# Nanobody designs against a DUF2147 domain-containing protein from Lichenibacterium ramalinae

Target sequence: MPCPRSLISGLVLSTVWFGSCAAGTAGAEGVWTREDGAGSVRIARCGDALCGHIVWLRDAAGPGRMGDRVFYDMKASAADRWSGSAHNPEDGRDYAGTMVLAGDRLVTEGCALGGLVCKTVRFLRRP

Starting nanobody, numbered sequentially rather than by an antibody scheme: QVQLQESGGGLVQAGGSLRLSCAASGNDDDTASLGWYRQAPGKEREFVAAIRLLLPIKYADSVKGRFTISRDNAKNTVYLQMNSLKPEDTAVYYCASLNRRYWGQGTQVTVSS

In silico complex, binder last:
């Protein structure tokens, strides 16, 4: 009986169901350290968006303060992309912010002046 | 520090093409988003094109459809392909970081009619 009851398809569906683990491990929440070592931020939910606060600074006499909110209203636009606002304590400006999760890196870009002035910061996930 | 070096300028007849190059060196954050600006004699410097890390490429309206900005990450070099050149494209072309902190020395483009 040549049965496509190779209900192995059902088994495949079960294994695909565990594919949802990627969403939990690929999230932007957690502690992230700037690649230049200058500081770390904690990304966490704030309502239906993400916020980011400084949790460590290499230079305590610099422009940022522990607990400063540097990302806010970051709303998901794709599985690995958020858009919202960023505050840069170095220049005191707020930027239209984008953050993208790429493996163990979080890449952020903030732009002002109609997108003609941009700053980029790259982070690594803190273990 | 960041250094930006333009090349590829020259004299070309109207309707012709040139490709400008901007070789970048320095830290990755300051060279992540780069742009081209130009300054004609007696005029203010104006935006031409930008390649942004996380946002779409941006062009000035005057060059859309004629100019193409691109990037070779292995060489850390940004290109400006300029097609259908017009005499009003005559200018010194500058490569710059989009935080506007770092500027190249410029390369002359002259389009003769």
């Amino acid at each position: 009986m040549p049965c496509p009851r190779s209900l192995i398809s059902g088994l495949v569906l079960s294994t695909v169901w565990f594919g949802s683990c990627a969403a939990g491990t690929a999230g932007a929440e957690g502690v992230w350290t700037r690649e230049d070592g200058a500081g770390s931020v904690r990304i966490a939910r704030c309502g239906d968006a993400l916020c980011g606060h400084i949790v460590w600074l290499r230079d305590a006499a610099g422009p940022g303060r522990m607990g400063d909110r540097v990302f806010y209203d970051m709303k998901a636009s794709a599985a690995d992309r958020w858009s919202g606002s960023a505050h840069n304590p170095e220049d005191g400006r707020d930027y239209a912010g984008t953050m993208v999760l790429a493996g163990d890196r979080l890449v952020t870009e903030g732009c002002a002046l109609g997108g003609l002035v941009c700053k980029t910061v790259r982070f690594l996930r803190r273990p | 520090q960041v250094q930006l070096q333009e090349s590829g300028g020259g004299l070309v007849q109207a309707g012709g093409s040139l490709r400008l190059s901007c070789a970048a060196s320095g830290n990755d954050d300051d060279t992540a988003s780069l742009g081209w600006y130009r300054q004609a004699p007696g005029k203010e410097r104006e935006f031409v094109a930008a390649i942004r890390l996380l946002l779409p490429i941006k062009y000035a309206d005057s060059v859309k459809g004629r100019f193409t900005i691109s990037r070779d990450n292995a060489k850390n070099t940004v290109y400006l392909q300029m097609n259908s050149l017009k005499p009003e494209d005559t200018a010194v072309y500058y490569c710059a970081s989009l935080n506007r902190r770092y500027w190249g020395q410029g390369t002359q483009v002259t389009v003769s009619s």

All structures and binding outcomes here are computed predictions, not measurements.

## R52N+L53S

With R52N+L53S, the modelled interaction gets much weaker than in the starting design, which remains the incumbent, or best so far. In CDR2, R52 hydrogen-bonds to the backbone of target G115, while L53 rests against target V107 and T120 and bonds through its backbone to E109. The variant has no reliable pose, possibly because the replacements sacrifice both reach and nonpolar surface.

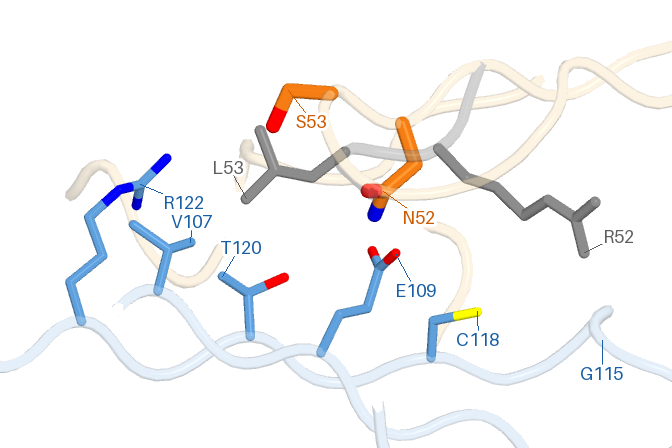
R52N+L53S laid onto the incumbent's pose near target V107, G115 and T120, with old side chains gray, new ones orange and target residues blue. Each close-up shows one of several predicted models, with close polar atoms joined by dashes; the text counts only contacts that most of the models share.

## D29Q+S33K

D29Q+S33K comes out far behind in the prediction. Both changes lie in CDR1, where D29 forms a salt bridge with target R122 and S33 hydrogen-bonds to target E109. Lysine might seem a natural partner for glutamate, but the complex cannot be placed confidently. The longer side chains may not fit.

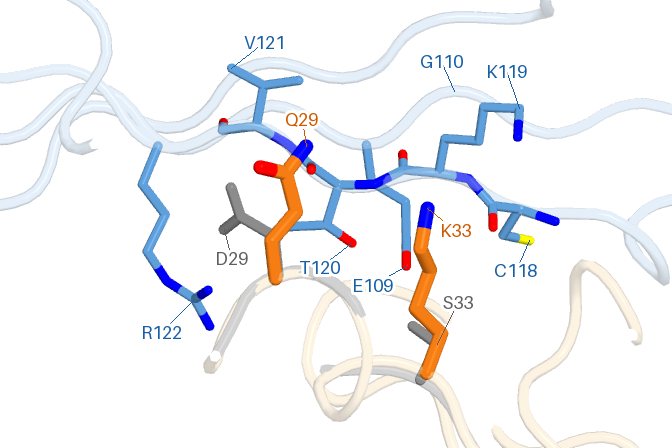
D29Q+S33K superposed on the incumbent's pose, with target E109, T120 and R122.

## D29F+L53N

Computed binding goes down sharply with D29F+L53N, and no dependable pose emerges. Phenylalanine cannot reproduce the salt bridge to target R122, and asparagine puts a polar group where leucine meets target V107 and T120. Either could be responsible.

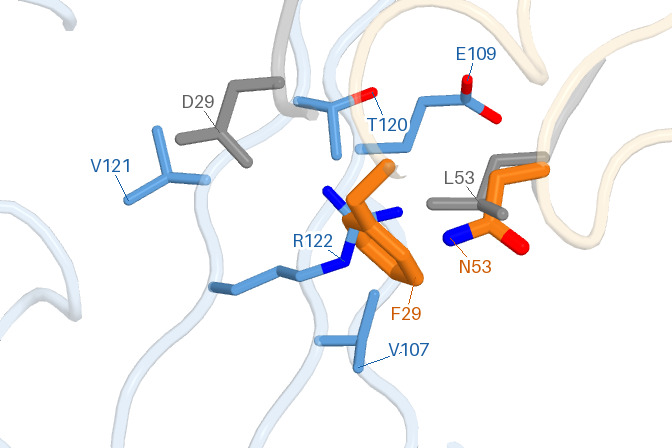
D29F+L53N in the incumbent's pose, beside target V107, T120 and R122.

## D28R+L54F

D28R+L54F ranks higher and becomes the incumbent. In CDR1, D28 offers a backbone hydrogen bond to target R122; R28 instead lies against that residue and forms a salt bridge with target E35, despite the nearby positive charges of R105 and R122.

In CDR2, F54 keeps leucine's packing against target T98, V100, V107 and E109 and its backbone bond to E109, but loses the R81 bond and T108 contact. Binder L53 also leaves target T120. The new salt bridge is a plausible source of the gain, though neither change is tested alone.

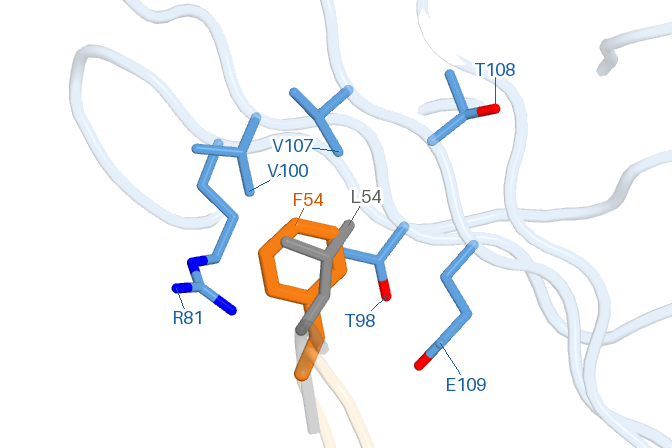
L54F among target R81, T98, V100, V107 and E109.

## D29L+A32K

The modelled interaction gets far weaker with D29L+A32K, leaving the pose uncertain. Leucine removes the charge that pairs binder D29 with target R122. Lysine puts a long, charged chain where the methyl group of CDR1 residue A32 meets target T120, perhaps crowding it.

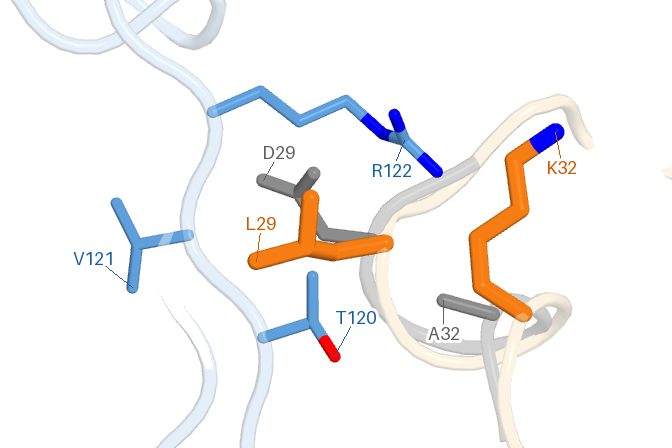
D29L+A32K overlaid on the incumbent's pose at target T120, V121 and R122.

## D29W+S33T

D29W+S33T ranks much lower and yields no trustworthy complex. Tryptophan replaces the small acidic partner of target R122 with a bulky ring system. Threonine retains a hydroxyl that could bond to target E109, so it looks the milder change, but its effect cannot be separated.

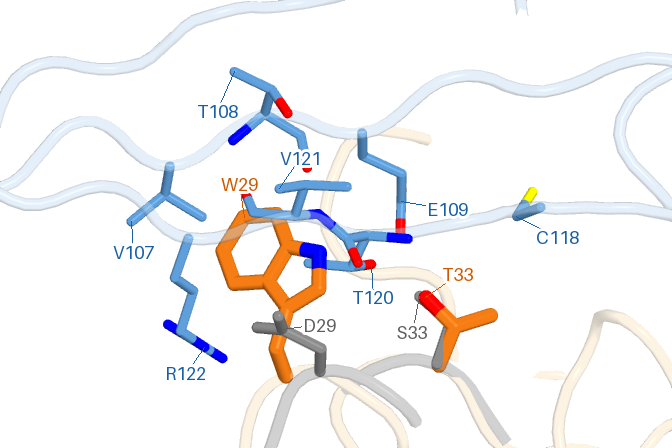
D29W+S33T on the incumbent's pose, near target E109, T120 and R122.

## L55S+K58L

Computed binding goes up with L55S+K58L, and both CDR2 changes are carried forward. L55 packs against target C111, whereas S55 hydrogen-bonds to target E109 through both backbone and side chain. At binder position 58, lysine's contact with target L116 gives way to leucine's with G115. A small hydroxyl suits a carboxylate, and leucine can cover an exposed glycine, so both may contribute.

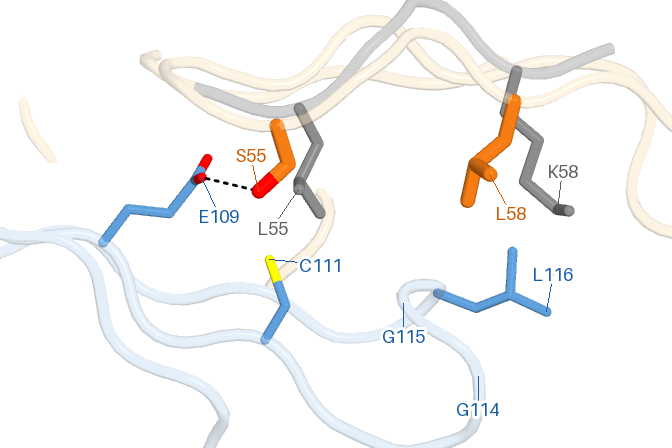
L55S+K58L with target E109, C111, G115 and L116.

## S33E+L98D

S33E+L98D falls far behind in the prediction, without a credible pose. Glutamate would set a negative charge beside target E109, where serine supplies a hydrogen bond. In CDR3, L98 packs against target C118 and pairs with its backbone; aspartate could keep the backbone bond but is poorly suited to that nonpolar contact.

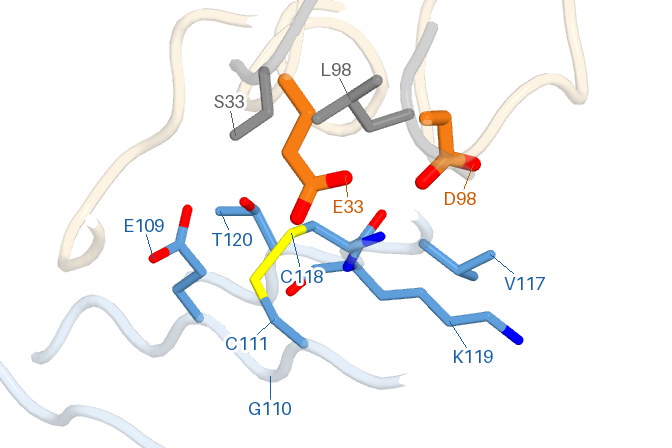
S33E+L98D placed in the incumbent's pose, with target E109 and C118.

## D29H+S55Y

For D29H+S55Y, computed binding goes down steeply and the pose is unresolved. Histidine lacks the negative charge that attracts target R122. Tyrosine keeps a hydroxyl but holds it much farther from the backbone than S55 does, probably too far for the same bond to target E109.

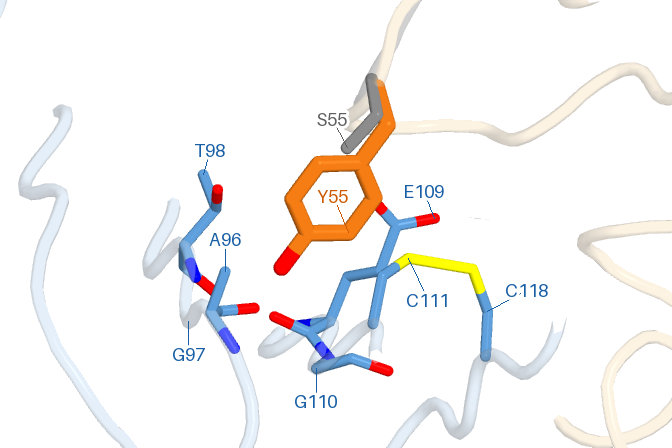
S55Y laid onto the incumbent's pose near target T98, E109 and C111.

## F54Y+L58K

F54Y+L58K ranks lower than the incumbent. Y54 makes the same contacts as F54, which in this background include backbone bonds to both target R81 and E109. K58 returns from target G115 to L116. The contacts do not settle the cause: the added hydroxyl may be unwelcome near the target's valines, or leucine may suit position 58 better.

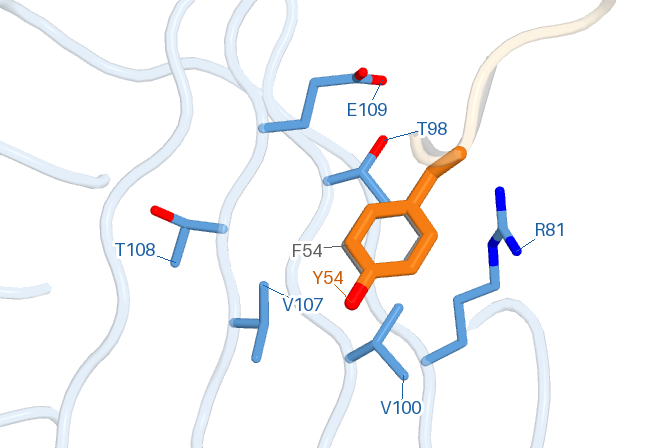
F54Y beside target R81, T98, V100, V107 and E109.

## R28T+L98N

The modelled interaction gets much weaker with R28T+L98N. R28 lies against target R122 in the incumbent, although its E35 salt bridge is absent from this model; T28 only grazes R122. N98 preserves both the backbone pairing and the packing with target C118. Lost contact at 28 and greater polarity at 98 may both matter, but the contacts hardly explain so large a drop.

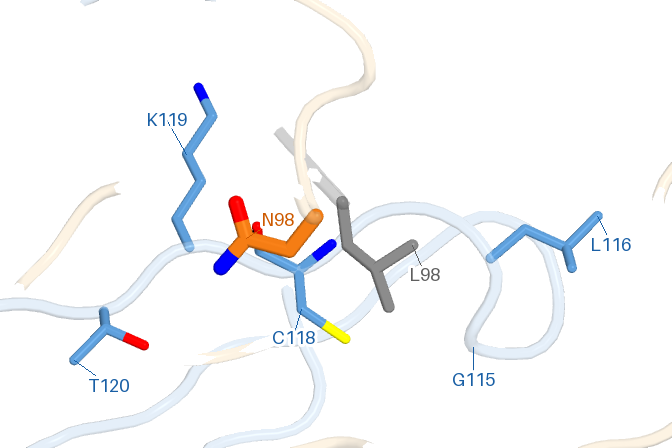
L98N with target G115, L116, C118 and T120.

## R52Y+F54N

R52Y+F54N comes out far behind, with no convincing predicted pose. Tyrosine removes the arginine that bonds to target G115 and, in the incumbent, also packs against C118. Asparagine offers little nonpolar surface to target V100 and V107, so two CDR2 contacts may suffer together.

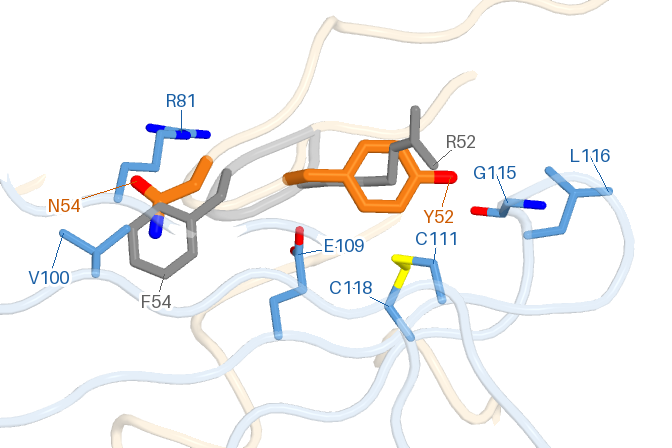
R52Y+F54N superposed on the incumbent's pose, with target V100, G115 and C118.

## R52Q+F54L

With R52Q+F54L, computed binding goes down heavily and the placement is unreliable. Leucine already occupies position 54 in the starting complex, so suspicion falls mainly on Q52. Glutamine can donate hydrogen bonds, but is uncharged and may be too short to reach the backbone of target G115.

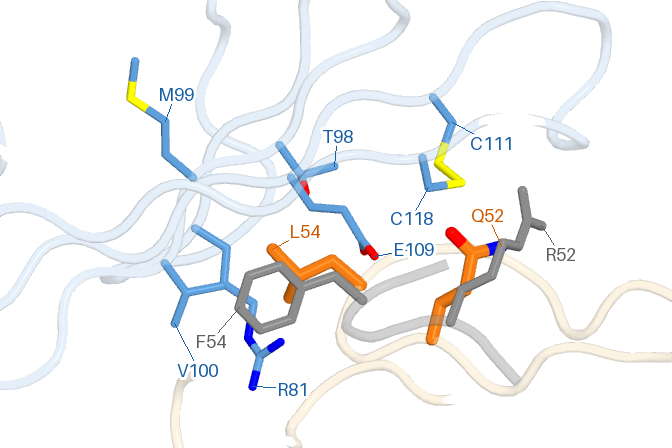
R52Q+F54L near target T98, V100, E109 and C118.

## R28L+F54H

R28L+F54H ranks far lower and has no well-defined pose. Leucine could still touch target R122 but cannot form a salt bridge with E35. Histidine keeps a ring at binder position 54, yet its polar nitrogens may sit poorly against target V100 and V107.

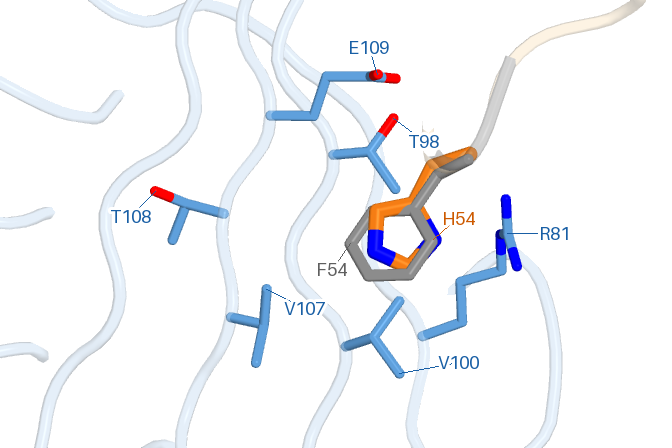
F54H in the incumbent's pose, among target T98, V100, V107 and E109.

## A32Y+L53P

A32Y+L53P makes the modelled interaction much weaker, and no confident arrangement is found. Tyrosine demands far more room than alanine beside target T120. L53 bonds to target E109 through its backbone, and proline, which lacks an amide hydrogen and restricts the loop, could disrupt that bond.

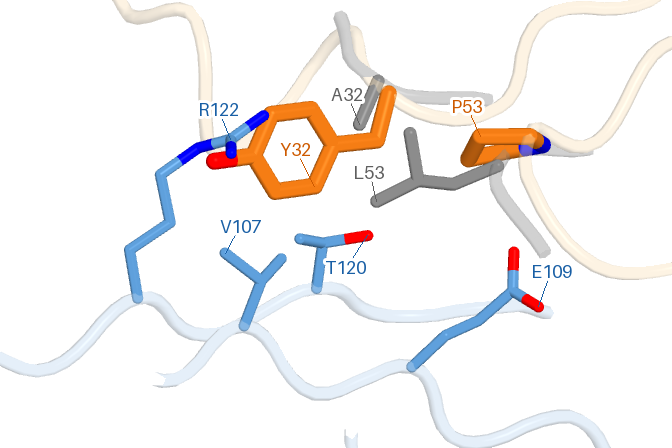
A32Y+L53P overlaid on the incumbent's pose, with target V107, E109 and T120.

## D29N+F54L

D29N+F54L comes out ahead in the prediction and becomes the incumbent. N29 keeps aspartate's packing against target T120 and R122, exchanging the R122 salt bridge for a hydrogen bond. The negative charge is therefore dispensable here, and the earlier losses involving this position may reflect shape or the accompanying changes.

L54 retains the contacts of F54 and regains target T108. Its success in this pair strengthens the case against R52Q, although the gain cannot be assigned to either change alone.

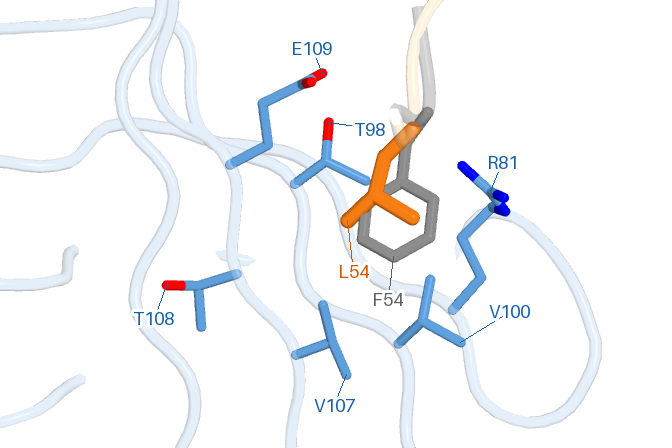
F54L with target R81, T98, V100, V107, T108 and E109.

## A32V+R52P

Computed binding goes down sharply with A32V+R52P, and the incumbent stands. No secure pose is obtained. Valine adds branching beside target T120, while proline removes the side chain that reaches target G115 and C118 and may also distort CDR2.

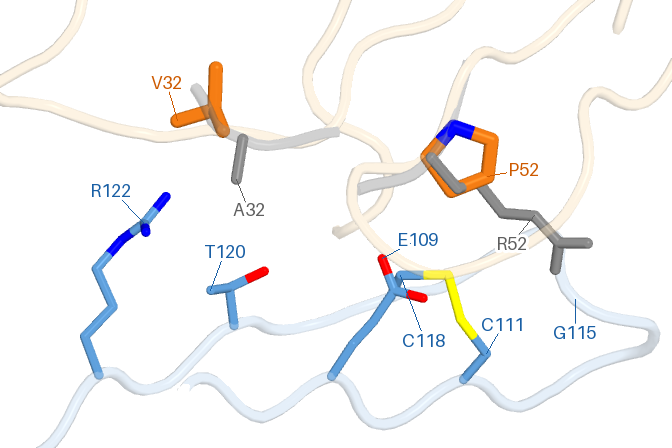
A32V+R52P on the incumbent's pose, near target G115, C118 and T120.

## The best design and what the target favors

The best design carries D28R+D29N+L55S+K58L, with position 54 back at leucine. It ranks far higher than the start and has a confidently predicted interface.

Final sequence: QVQLQESGGGLVQAGGSLRLSCAASGNRNDTASLGWYRQAPGKEREFVAAIRLLSPILYADSVKGRFTISRDNAKNTVYLQMNSLKPEDTAVYYCASLNRRYWGQGTQVTVSS

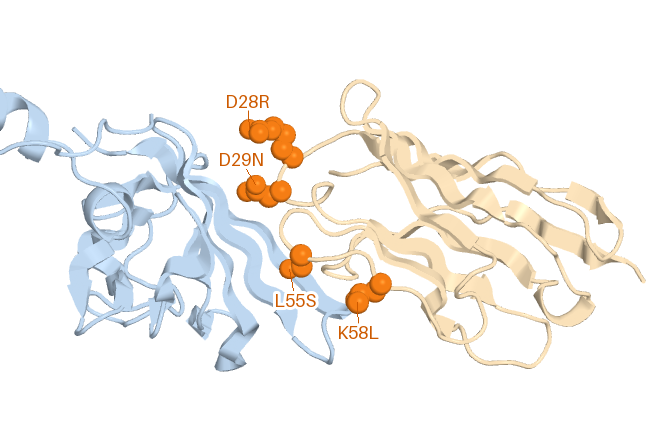
The whole final complex, with the target pale blue, the binder pale orange and side chains that differ from the start as orange spheres.

The predictions favor a binder that combines hydrogen bonds and nonpolar packing across the target's strands. Target E109 is central, bonding to the binder's backbone at 53, 54 and 55 and to small serines at 33 and 55. Position 54 suits leucine or phenylalanine against target T98, V100 and V107. R52 reaches the backbone of target G115, L58 covers that glycine, and framework F47 meets target L116. In CDR3, L98 and N99 pair with the backbone of target C118.

In CDR1, the predictions favor arginine at 28 near target E35 and R122, asparagine or aspartate at 29 against R122, and alanine at 32 against T120. They disfavor designs that replace R52 or L53, enlarge 29, 32 or 33, or put polar side chains at 54 or 98. Because every change is tested in a pair, these preferences remain inferences about the individual positions.